User: What surface does this antibody Fv cover on its target, the phosphocarrier protein HPr from Bacillota?

Target: MIQAIVEITNNEGLHARPASDFSKTSMKYKSEIKVYKNNEEKAYNPKSILSVMSMGAVKGDVLRIEASGEDEAAAIEGLKTILENCNK

Starting binder: VH: QVQLVQSGAEVKKPGASVKVSCKASGYISALDIFNWMRQAPGQGLEWMGWITPYGGTTKYADKFQGRVTFTLDTSISTAYMELSRLRSDDTAVYYCAREYLLLGVIDYWGQGTLVTVSS VL: DVVMTQSPLSLPVTLGQPASISCRSSQSLLDPYLIDDLHWYLQKPGQSPQLLIYKVSNRFSGVPDRFSGSGSGTDFTLKISRVEAEDVGVYYCMQDLQDTYTFGQGTKLEIK

In silico complex, binder last:
Amino acid sequence: MIQAIVEITNNEGLHARPASDFSKTSMKYKSEIKVYKNNEEKAYNPKSILSVMSMGAVKGDVLRIEASGEDEAAAIEGLKTILENCNK
Amino acid sequence: QVQLVQSGAEVKKPGASVKVSCKASGYISALDIFNWMRQAPGQGLEWMGWITPYGGTTKYADKFQGRVTFTLDTSISTAYMELSRLRSDDTAVYYCAREYLLLGVIDYWGQGTLVTVSS
Amino acid sequence: DVVMTQSPLSLPVTLGQPASISCRSSQSLLDPYLIDDLHWYLQKPGQSPQLLIYKVSNRFSGVPDRFSGSGSGTDFTLKISRVEAEDVGVYYCMQDLQDTYTFGQGTKLEIK
């Protein structure tokens, strides 16, 4: 299991296009993936677009992405990069 | 801009296998998914599947499941497609293409590799 | 599988005139974020396909602004405001909504 932490700094938050891309990208990996917002107990499933919608990440939210499986490193790099590009 | 350079044309007999290579002009990153398509002479484009880097997660179109294998060697920035038990209707130009996750779309294609299956 | 149907399949056009190509999907391409996963490619004679328009209406880098895309759900259109000689080739729509992708049959654009 490995993880990455990304703060959302875009004024629109994790909005429609990057949120959709984040979910669709996570579906490409075999690893189990969980996202935690602001260290809350609830785990979001990024492989579910509806789960990402319910997370509703906004500016200032800190997302912790956990990935466990044979492609965990690729999953973390890809998902982290999408969130970082959203912040640009 | 990414360049994808594919291996040369091949002539095969029915029942044989073929392995086509696709070399990218730079790093393969976690953002680069490789797709394979084919185009029979005078016909349209047909999607065969994709492979992710760094773990090699694959998806194959149902039509090719069990006959096709995608592999990726990131150390030399090269993707491979192997199609087995070739038939005459597998005669086609085979394309690799990059799907870029930050665009969410296939953006750059290789030059194509003609595979001819004849007795 | 999602079936993509293009019309017309053959499109002769006079230089400088507009052209329009239709693409219809057998099911909606709209995701829960209201993003349609429909893209357009051009394959010029003797060349590999090249991306023109992604996610309905976004022109790819280097694509002239005479190309535009529109539509949503199941009905999509590619328009060329003034056809130039370099626009000759076969145009394909493609969907990648889920993890399996499909192309339309292609529309061959020719100069009259």
């Amino acid at each position: 299991m490995i993880q990455a932490i990304v703060e959302i700094t875009n004024n629109e938050g994790l909005h429609a296009r990057p949120a959709s891309d984040f979910s669709k990208t996570s579906m490409k990996y075999k690893s189990e993936i969980k996202v935690y917002k602001n260290n809350e107990e609830k785990a979001y499933n990024p492989k579910s677009i509806l789960s990402v919608m319910s997370m509703g990440a906004v500016k200032g939210d800190v997302l912790r992405i956990e990935a466990s499986g044979e492609d965990e490193a690729a999953a973390i790099e890809g998902l982290k990069t999408i969130l970082e590009n959203c912040n640009k | 801009q990414v360049q994808l350079v594919q291996s040369g044309a091949e002539v095969k007999k029915p029942g044989a296998s073929v392995k086509v290579s696709c070399k990218a002009s730079g790093y393969i990153s976690a953002l680069d998914i490789f797709n394979w398509m084919r185009q029979a002479p005078g016909q349209g484009l047909e999607w065969m599947g994709w492979i992710t880097p760094y773990g090699g997660t694959t998806k194959y179109a149902d039509k090719f499941q069990g006959r096709v294998t995608f592999t990726l060697d990131t150390s030399i920035s090269t993707a491979y497609m192997e199609l087995s038990r070739l038939r005459s209707d597998d005669t086609a130009v085979y394309y690799c293409a990059r799907e870029y996750l930050l665009l969410g779309v296939i953006d750059y294609w290789g030059q194509g590799t003609l595979v001819t299956v004849s007795s | 599988d999602v079936v993509m149907t293009q019309s017309p399949l053959s499109l002769p056009v006079t230089l400088g005139q507009p052209a329009s190509i239709s693409c219809r999907s057998s099911q909606s391409l709209l995701d829960p974020y209201l993003i349609d996963d429909l893209h357009w490619y051009l394959q010029k004679p003797g060349q590999s396909p090249q991306l023109l328009i992604y996610k309905v209406s976004n022109r790819f880098s280097g694509v002239p602004d005479r190309f535009s895309g529109s539509g949503s759900g199941t009905d999509f259109t590619l328009k060329i405001s003034r056809v130039e000689a370099e626009d000759v080739g076969v145009y394909y729509c493609m969907q990648d909504l889920q993890d399996t992708y499909t192309f339309g049959q292609g529309t061959k654009l020719e100069i009259k």

Reply: It covers a mostly helical surface that combines a hydrophobic patch, a stretch rich in lysines and an acidic edge. Every structure and outcome here comes from computational prediction of the interface, with nothing measured. HC and LC mark the binder's heavy and light chains, each numbered sequentially, and residues without a chain label belong to the target. Each round is compared with the parent, the best design so far.

User: Round 1 combines HC Tyr54Phe, HC Leu102Asp and LC Pro32Asn. The tyrosine touches Ala74, the leucine Ile82 and Asn85, and the proline Ile49. What happens?

Reply: The combination is predicted to impair binding. No reliable pose emerges, so the cause is uncertain, though a charge beside hydrophobic Ile82 could be costly.

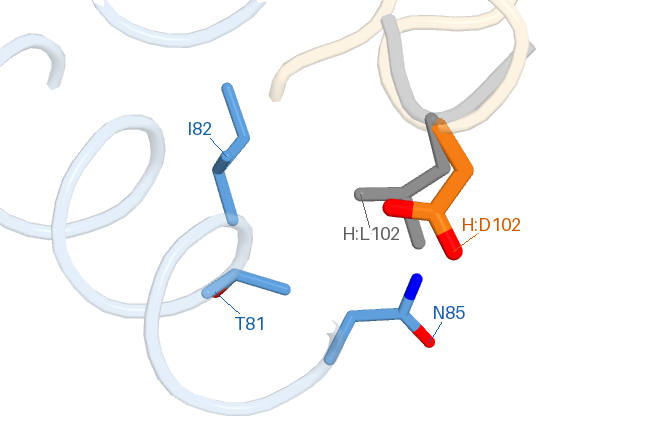
HC Leu102Asp is overlaid on the parent's pose near Ile82 and Asn85, with the old side chain gray, the new one orange and target residues blue. Each close-up shows one of several predicted models, with close polar atoms joined by dashes; the text follows the consensus of the predictions, so the two can differ.

User: Round 2 makes HC Ala30Asn, HC Thr52Trp and LC Tyr33Ile. The alanine meets Ala74 and Glu77 and hydrogen-bonds to Tyr29 through its backbone, while the threonine grazes Lys28. The tyrosine lies against Ala16, Ala19, Ser20, Ile49 and Met53, also bonding to the Met53 backbone.

Reply: This is expected to be a much weaker binder. Its contacts cannot be placed with confidence. Losing the broad aromatic contact may matter, as may crowding near Lys28.

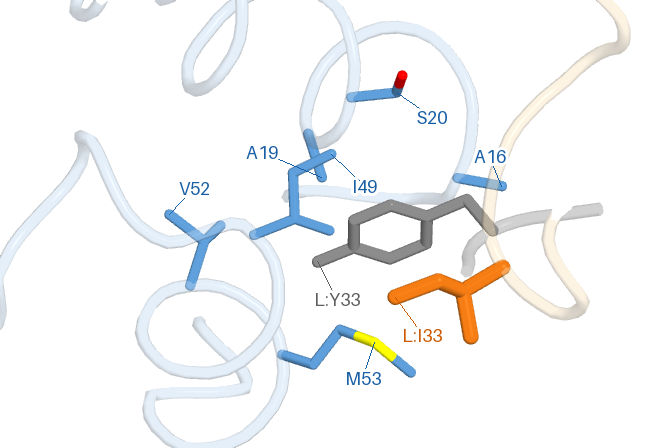
LC Tyr33Ile is overlaid on the parent's pose near Ala19, Ile49 and Met53.

User: What about round 3, with HC Gly55Arg, LC Asp37Gln and LC Lys55Gln? The glycine skims Glu70 and Asp71, the aspartate forms a salt bridge with Lys24, and the lysine pairs with Asp21 near the like-charged Arg17.

Reply: Predicted binding is greatly impaired, and the pose is uncertain. Glutamine cannot keep either salt bridge, a plausible cause, but the added arginine could contribute too.

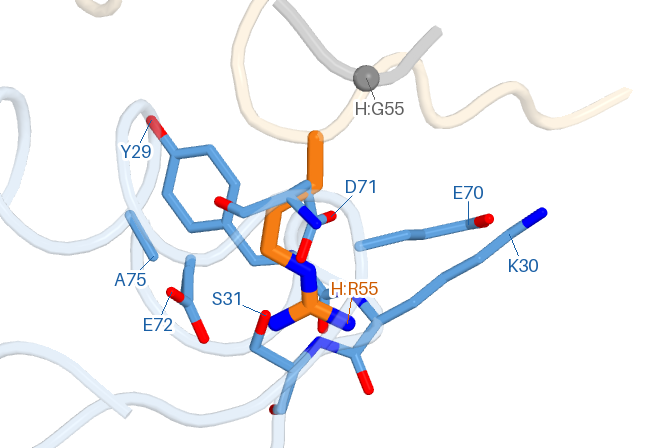
HC Gly55Arg is overlaid on the parent's pose near Lys30, Glu70 and Asp71.

User: Round 4 is LC Pro32Phe alone, in CDR-L1, where the proline rests on Ile49.

Reply: A weaker binder is expected. There is no dependable pose to explain it, although the rigid phenyl ring may fit this spot poorly.

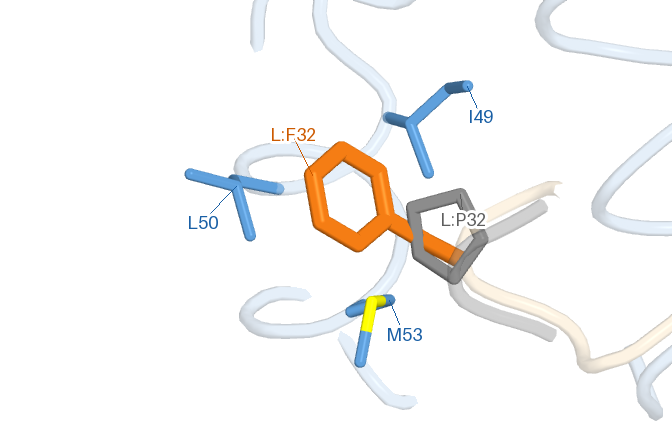
LC Pro32Phe is shown beside Ile49, Leu50 and Met53.

User: Round 5 joins LC Asp31Asn, LC Pro32Leu and LC Tyr33Phe. The aspartate hydrogen-bonds to Ser20 and pairs with Lys24, while the proline and tyrosine cover the patch around Ile49.

Reply: Predicted binding is essentially unchanged, so the parent stays. Asparagine keeps the Ser20 bond but loses Lys24, which pairs with LC Asp96 instead. Leucine adds Leu50 and Met53, and phenylalanine adds Val52 while losing the Met53 hydrogen bond. Gains and losses may cancel.

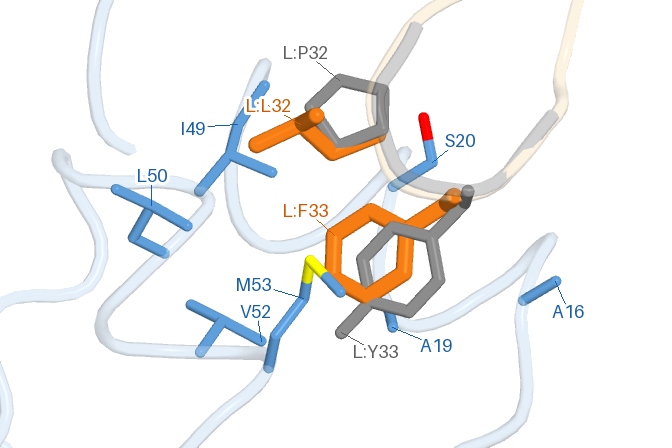
LC Tyr33Phe and LC Pro32Leu appear with Ile49, Leu50, Val52 and Met53.

User: Round 6 tries HC Leu103Val, LC Asp31Glu and LC Leu97Phe. The aspartate holds Ser20 and Lys24, while the HC leucine brushes Arg17 and the LC leucine brushes Lys24.

Reply: Together they are predicted to impair binding. The new contacts are unresolved. Glutamate may be too long for the aspartate's geometry, but this round cannot separate the edits.

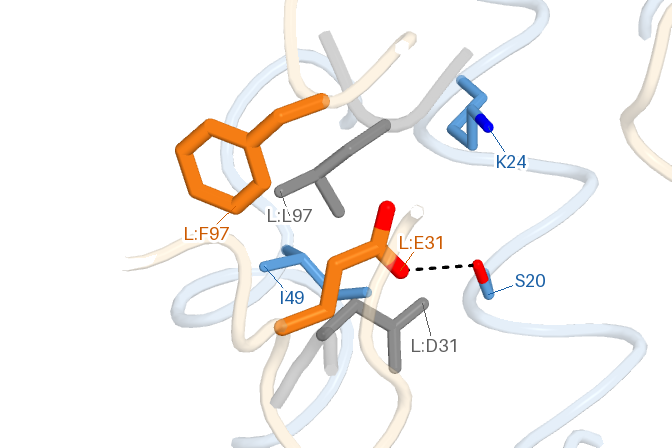
LC Asp31Glu and LC Leu97Phe appear with Ser20, Lys24 and Ile49.

User: Round 7 takes LC Tyr33Phe by itself. The tyrosine sits among Ala16, Ala19, Ser20, Ile49 and Met53, with that hydrogen bond to the Met53 backbone.

Reply: This is expected to be a stronger binder, and it becomes the parent. The hydrogen bond goes, but the ring keeps its neighbors and adds Val52. LC Pro32 also gains Leu50, and LC Ile35 gains Ser20. A buried hydroxyl must repay the cost of shedding water, so this largely nonpolar pocket probably suits the plain ring better.

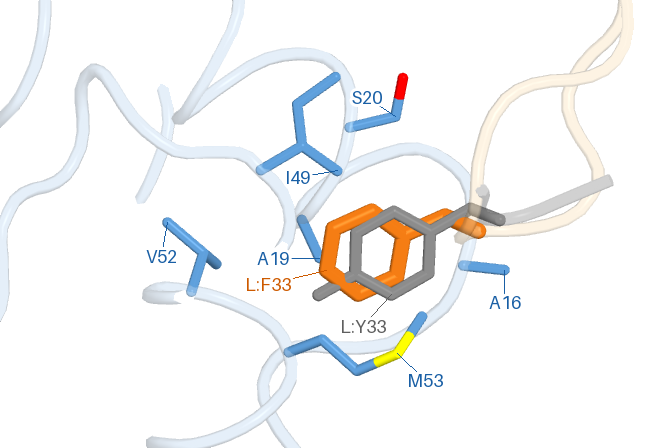
LC Tyr33Phe is shown among Ala16, Ala19, Ser20, Ile49, Val52 and Met53.

User: How does round 8 fare? It makes HC Leu101Tyr in CDR-H3, where the leucine lies against Thr25.

Reply: The edit is predicted to impair binding severely. No trustworthy pose shows why, but the space against this helix may be too tight for tyrosine.

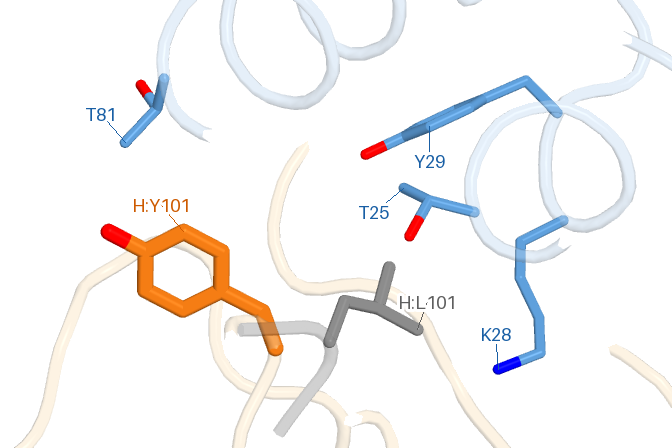
HC Leu101Tyr is shown with Thr25, Lys28, Tyr29 and Thr81.

User: Round 9 is HC Leu103Trp. In this parent, the leucine's backbone hydrogen-bonds to Arg17.

Reply: Binding is expected to stay about the same, and the edit is not kept. Tryptophan only grazes Arg17, without that bond, suggesting that this position contributes little.

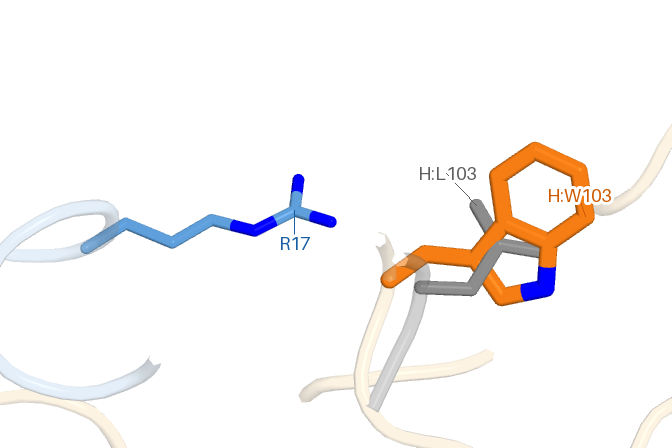
HC Leu103Trp is shown beside Arg17.

User: Round 10 makes LC Ile35Gly, where the isoleucine contacts Ala16, Arg17 and Ser20.

Reply: A far weaker binder is expected, with its placement uncertain. Glycine removes the side chain that covers those residues and may also loosen CDR-L1.

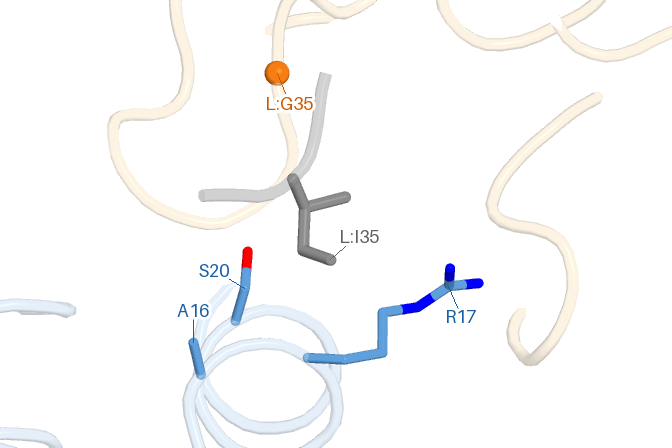
LC Ile35Gly appears with Ala16, Arg17 and Ser20.

User: Round 11 isolates LC Asp31Glu, at the aspartate that bonds to Ser20 and pairs with Lys24.

Reply: It is predicted to impair binding. Glutamate loses both partners and merely brushes Ile49. LC Pro32 also loses Ile49 and Met53, and HC Leu103 loses its Arg17 bond. Since the charge is the same, the extra length is the likely problem.

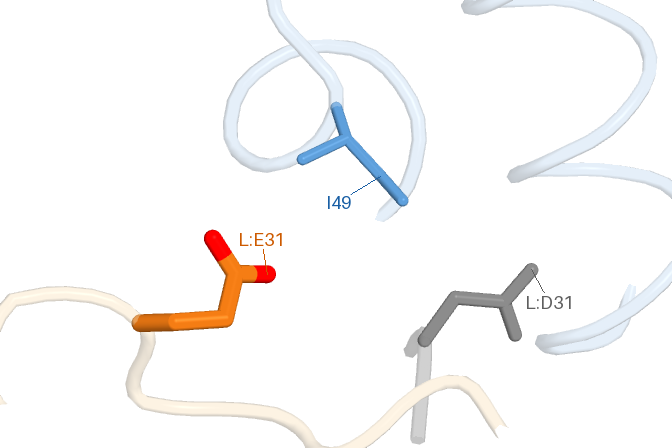
LC Asp31Glu is shown near Ile49, with the parent overlaid on the variant's pose.

User: Round 12 is HC Gly56Gln in CDR-H2, where the glycine makes only slight contact with Lys30.

Reply: Predicted binding holds level, and the parent stays. Glutamine reaches Asp71 while LC Pro32 loses Met53, perhaps an even trade.

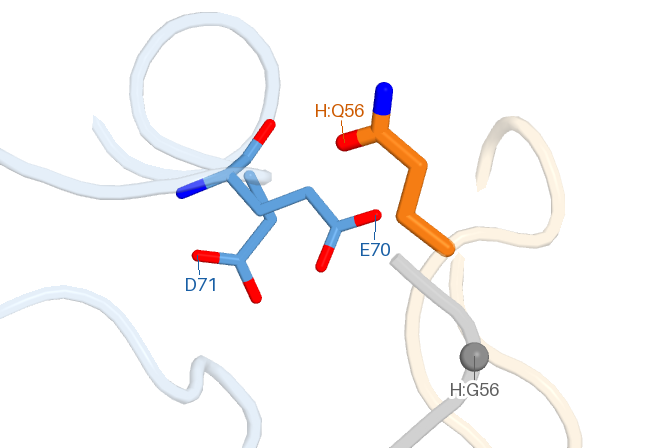
HC Gly56Gln appears with Glu70 and Asp71.

User: And round 13, HC Ile33Val? The isoleucine touches Lys28 in the starting design but has no consistent target contact in this parent.

Reply: The edit is predicted to improve binding and is carried forward. Valine has no consistent target contact either, so the contacts do not explain the gain.

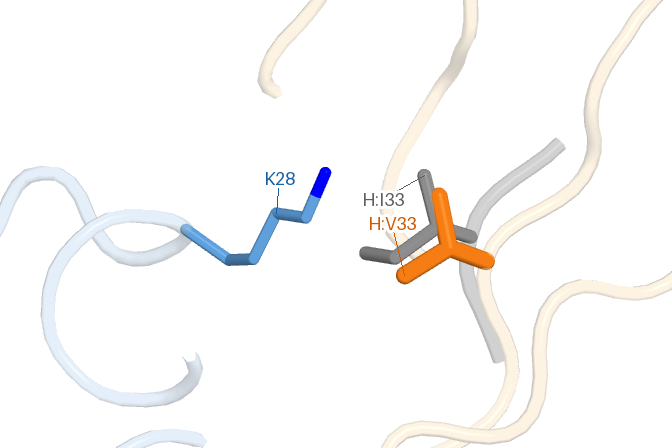
HC Ile33Val is shown with Lys28.

User: Round 14 tests LC Pro32Leu alone. The proline now touches Ile49 and Leu50.

Reply: A comparable binder is expected, so the proline stays. Leucine keeps both neighbors and adds Met53, apparently too little to matter by itself.

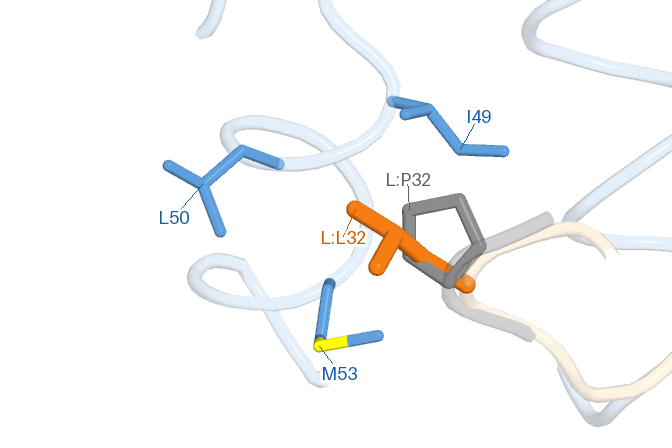
LC Pro32Leu appears with Ile49, Leu50 and Met53.

User: Round 15 combines HC Ala30Val, HC Thr57Asn and LC Pro32Leu. The alanine meets Ala74 and Glu77, with its backbone bond to Tyr29. The threonine touches Lys30, and the proline Ile49 and Leu50.

Reply: A stronger binder is expected, and all three edits enter the parent. Valine keeps Ala74 and Glu77 but loses the Tyr29 bond. Asparagine keeps Lys30 and hydrogen-bonds to the Lys28 backbone, leucine adds Met53, and HC Val33 now meets Lys28. The leucine is neutral alone, so the HC edits probably contribute, though neither is isolated.

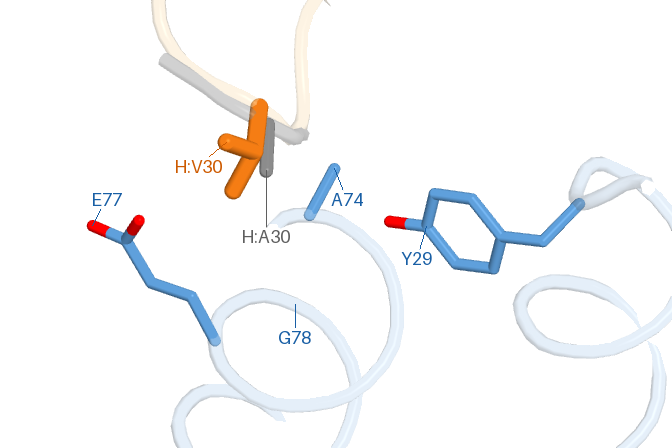
HC Ala30Val is shown with Tyr29, Ala74, Glu77 and Gly78.

User: Round 16 makes LC Asp31Phe. The aspartate now touches Ile49 as well as holding Ser20 and Lys24.

Reply: This is predicted to impair binding. Phenylalanine finds no lasting contact, LC Leu32 loses Ile49 and Met53, and HC Leu103 loses its Arg17 bond. LC Leu34 picks up Ile49 and LC Asp96 pairs with Lys24, seemingly without compensating. The site probably suits a short polar residue.

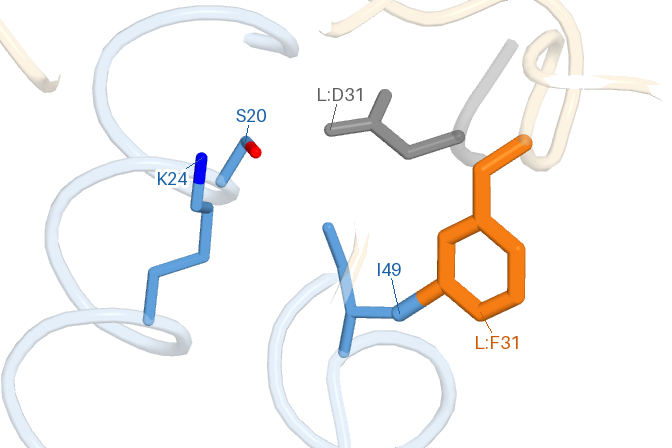
LC Asp31Phe appears with Ser20, Lys24 and Ile49.

User: Round 17 brings HC Thr52Asp, HC Tyr54Phe and LC Thr100Pro. The HC threonine rests against Lys28, the tyrosine skims Asp71 and Ala74, and the LC threonine has no regular target contact.

Reply: The variant is expected to be a much weaker binder. Aspartate lands near the like-charged Asp71, while phenylalanine stays marginal and proline remains out of contact. LC Asp31 loses Ile49, LC Ile35 loses Ala16 and Ser20, and LC Lys55 sits near positive Arg17. Repulsion is a plausible cause, though proline could also distort CDR-L3.

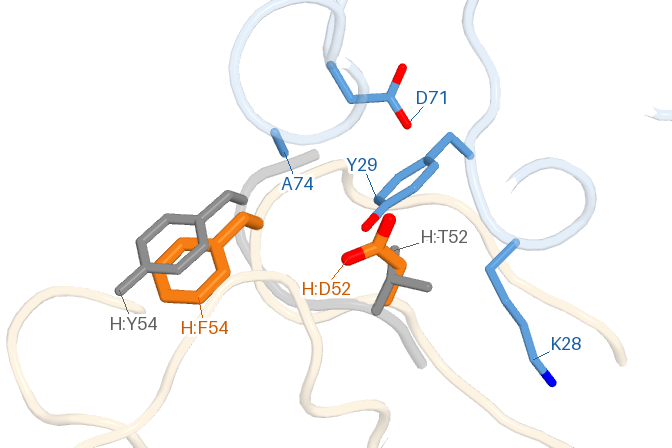
HC Thr52Asp and HC Tyr54Phe appear with Lys28, Tyr29, Asp71 and Ala74.

User: Round 18 makes LC Asp31Asn, LC Leu32Ile and LC Ile35Asp. The aspartate contacts Ser20, Lys24 and Ile49; the leucine Ile49, Leu50 and Met53; and the isoleucine Ala16, Arg17 and Ser20.

Reply: The set is predicted to impair binding greatly. Asparagine retains only the Ser20 bond, while the new isoleucine keeps the leucine's contacts. LC Asp35 forms a salt bridge with Arg17 but gives up the old packing. That bridge probably cannot repay the lost nonpolar contact and Lys24 pairing.

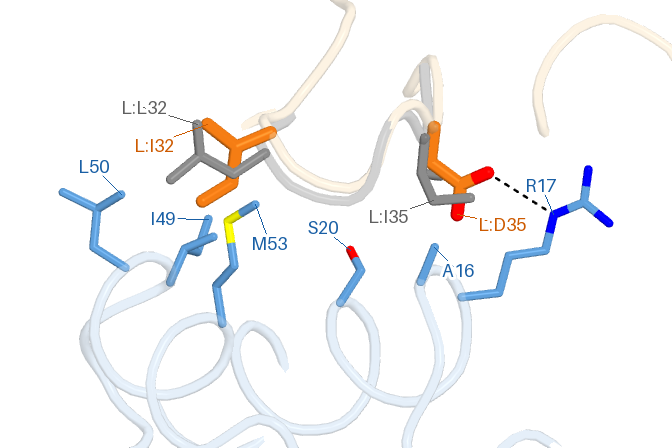
LC Leu32Ile and LC Ile35Asp appear with Ala16, Arg17, Ser20, Ile49, Leu50 and Met53.

User: Which design ranks best overall?

Reply: The round 15 design, carrying HC Ala30Val, HC Ile33Val, HC Thr57Asn, LC Pro32Leu and LC Tyr33Phe. It is expected to be a far stronger binder than the start, and its interface is confidently predicted.

Its sequence: VH: QVQLVQSGAEVKKPGASVKVSCKASGYISVLDVFNWMRQAPGQGLEWMGWITPYGGNTKYADKFQGRVTFTLDTSISTAYMELSRLRSDDTAVYYCAREYLLLGVIDYWGQGTLVTVSS VL: DVVMTQSPLSLPVTLGQPASISCRSSQSLLDLFLIDDLHWYLQKPGQSPQLLIYKVSNRFSGVPDRFSGSGSGTDFTLKISRVEAEDVGVYYCMQDLQDTYTFGQGTKLEIK

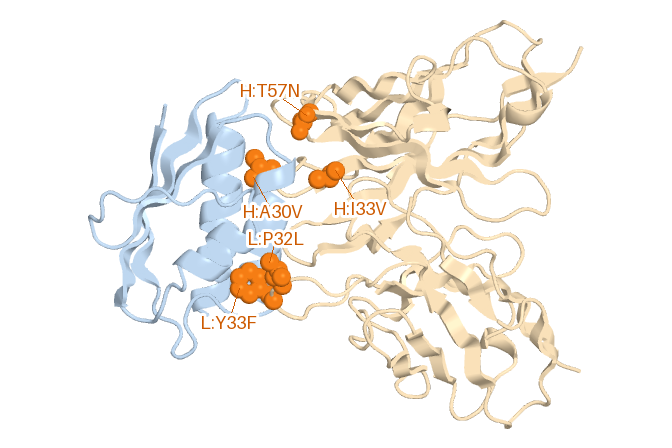
The whole complex shows the target in pale blue and the binder in pale orange, with side chains that differ from the start as orange spheres.

User: What does this target want from a binder?

Reply: The predictions favor a nonpolar CDR-L1 surface, with LC Phe33 in the pocket by Val52, LC Ile35 over Ala16 and Arg17, and leucine or proline at LC position 32. Alongside, they favor matched charges: short LC Asp31 and LC Asp37 at Lys24, LC Lys55 at Asp21, and HC Glu99 at Lys28.

Lys28 is also surrounded by HC Val33, HC Trp50 and HC Thr52, with hydrogen bonds from HC Asn57 and LC Tyr101. Aliphatic side chains cover the nearby helices: HC Leu101 at Thr25, and HC Val30, HC Leu31 and HC Leu102 from Ala74 to Asn85.

The predictions disfavor larger residues at LC position 31, aromatic rings at LC position 32 or HC position 101, and removing the LC Ile35 side chain. Less certainly, because those edits come in groups, they also disfavor neutralizing LC Asp37 and LC Lys55, or placing aspartate near Asp71 or at nonpolar contacts.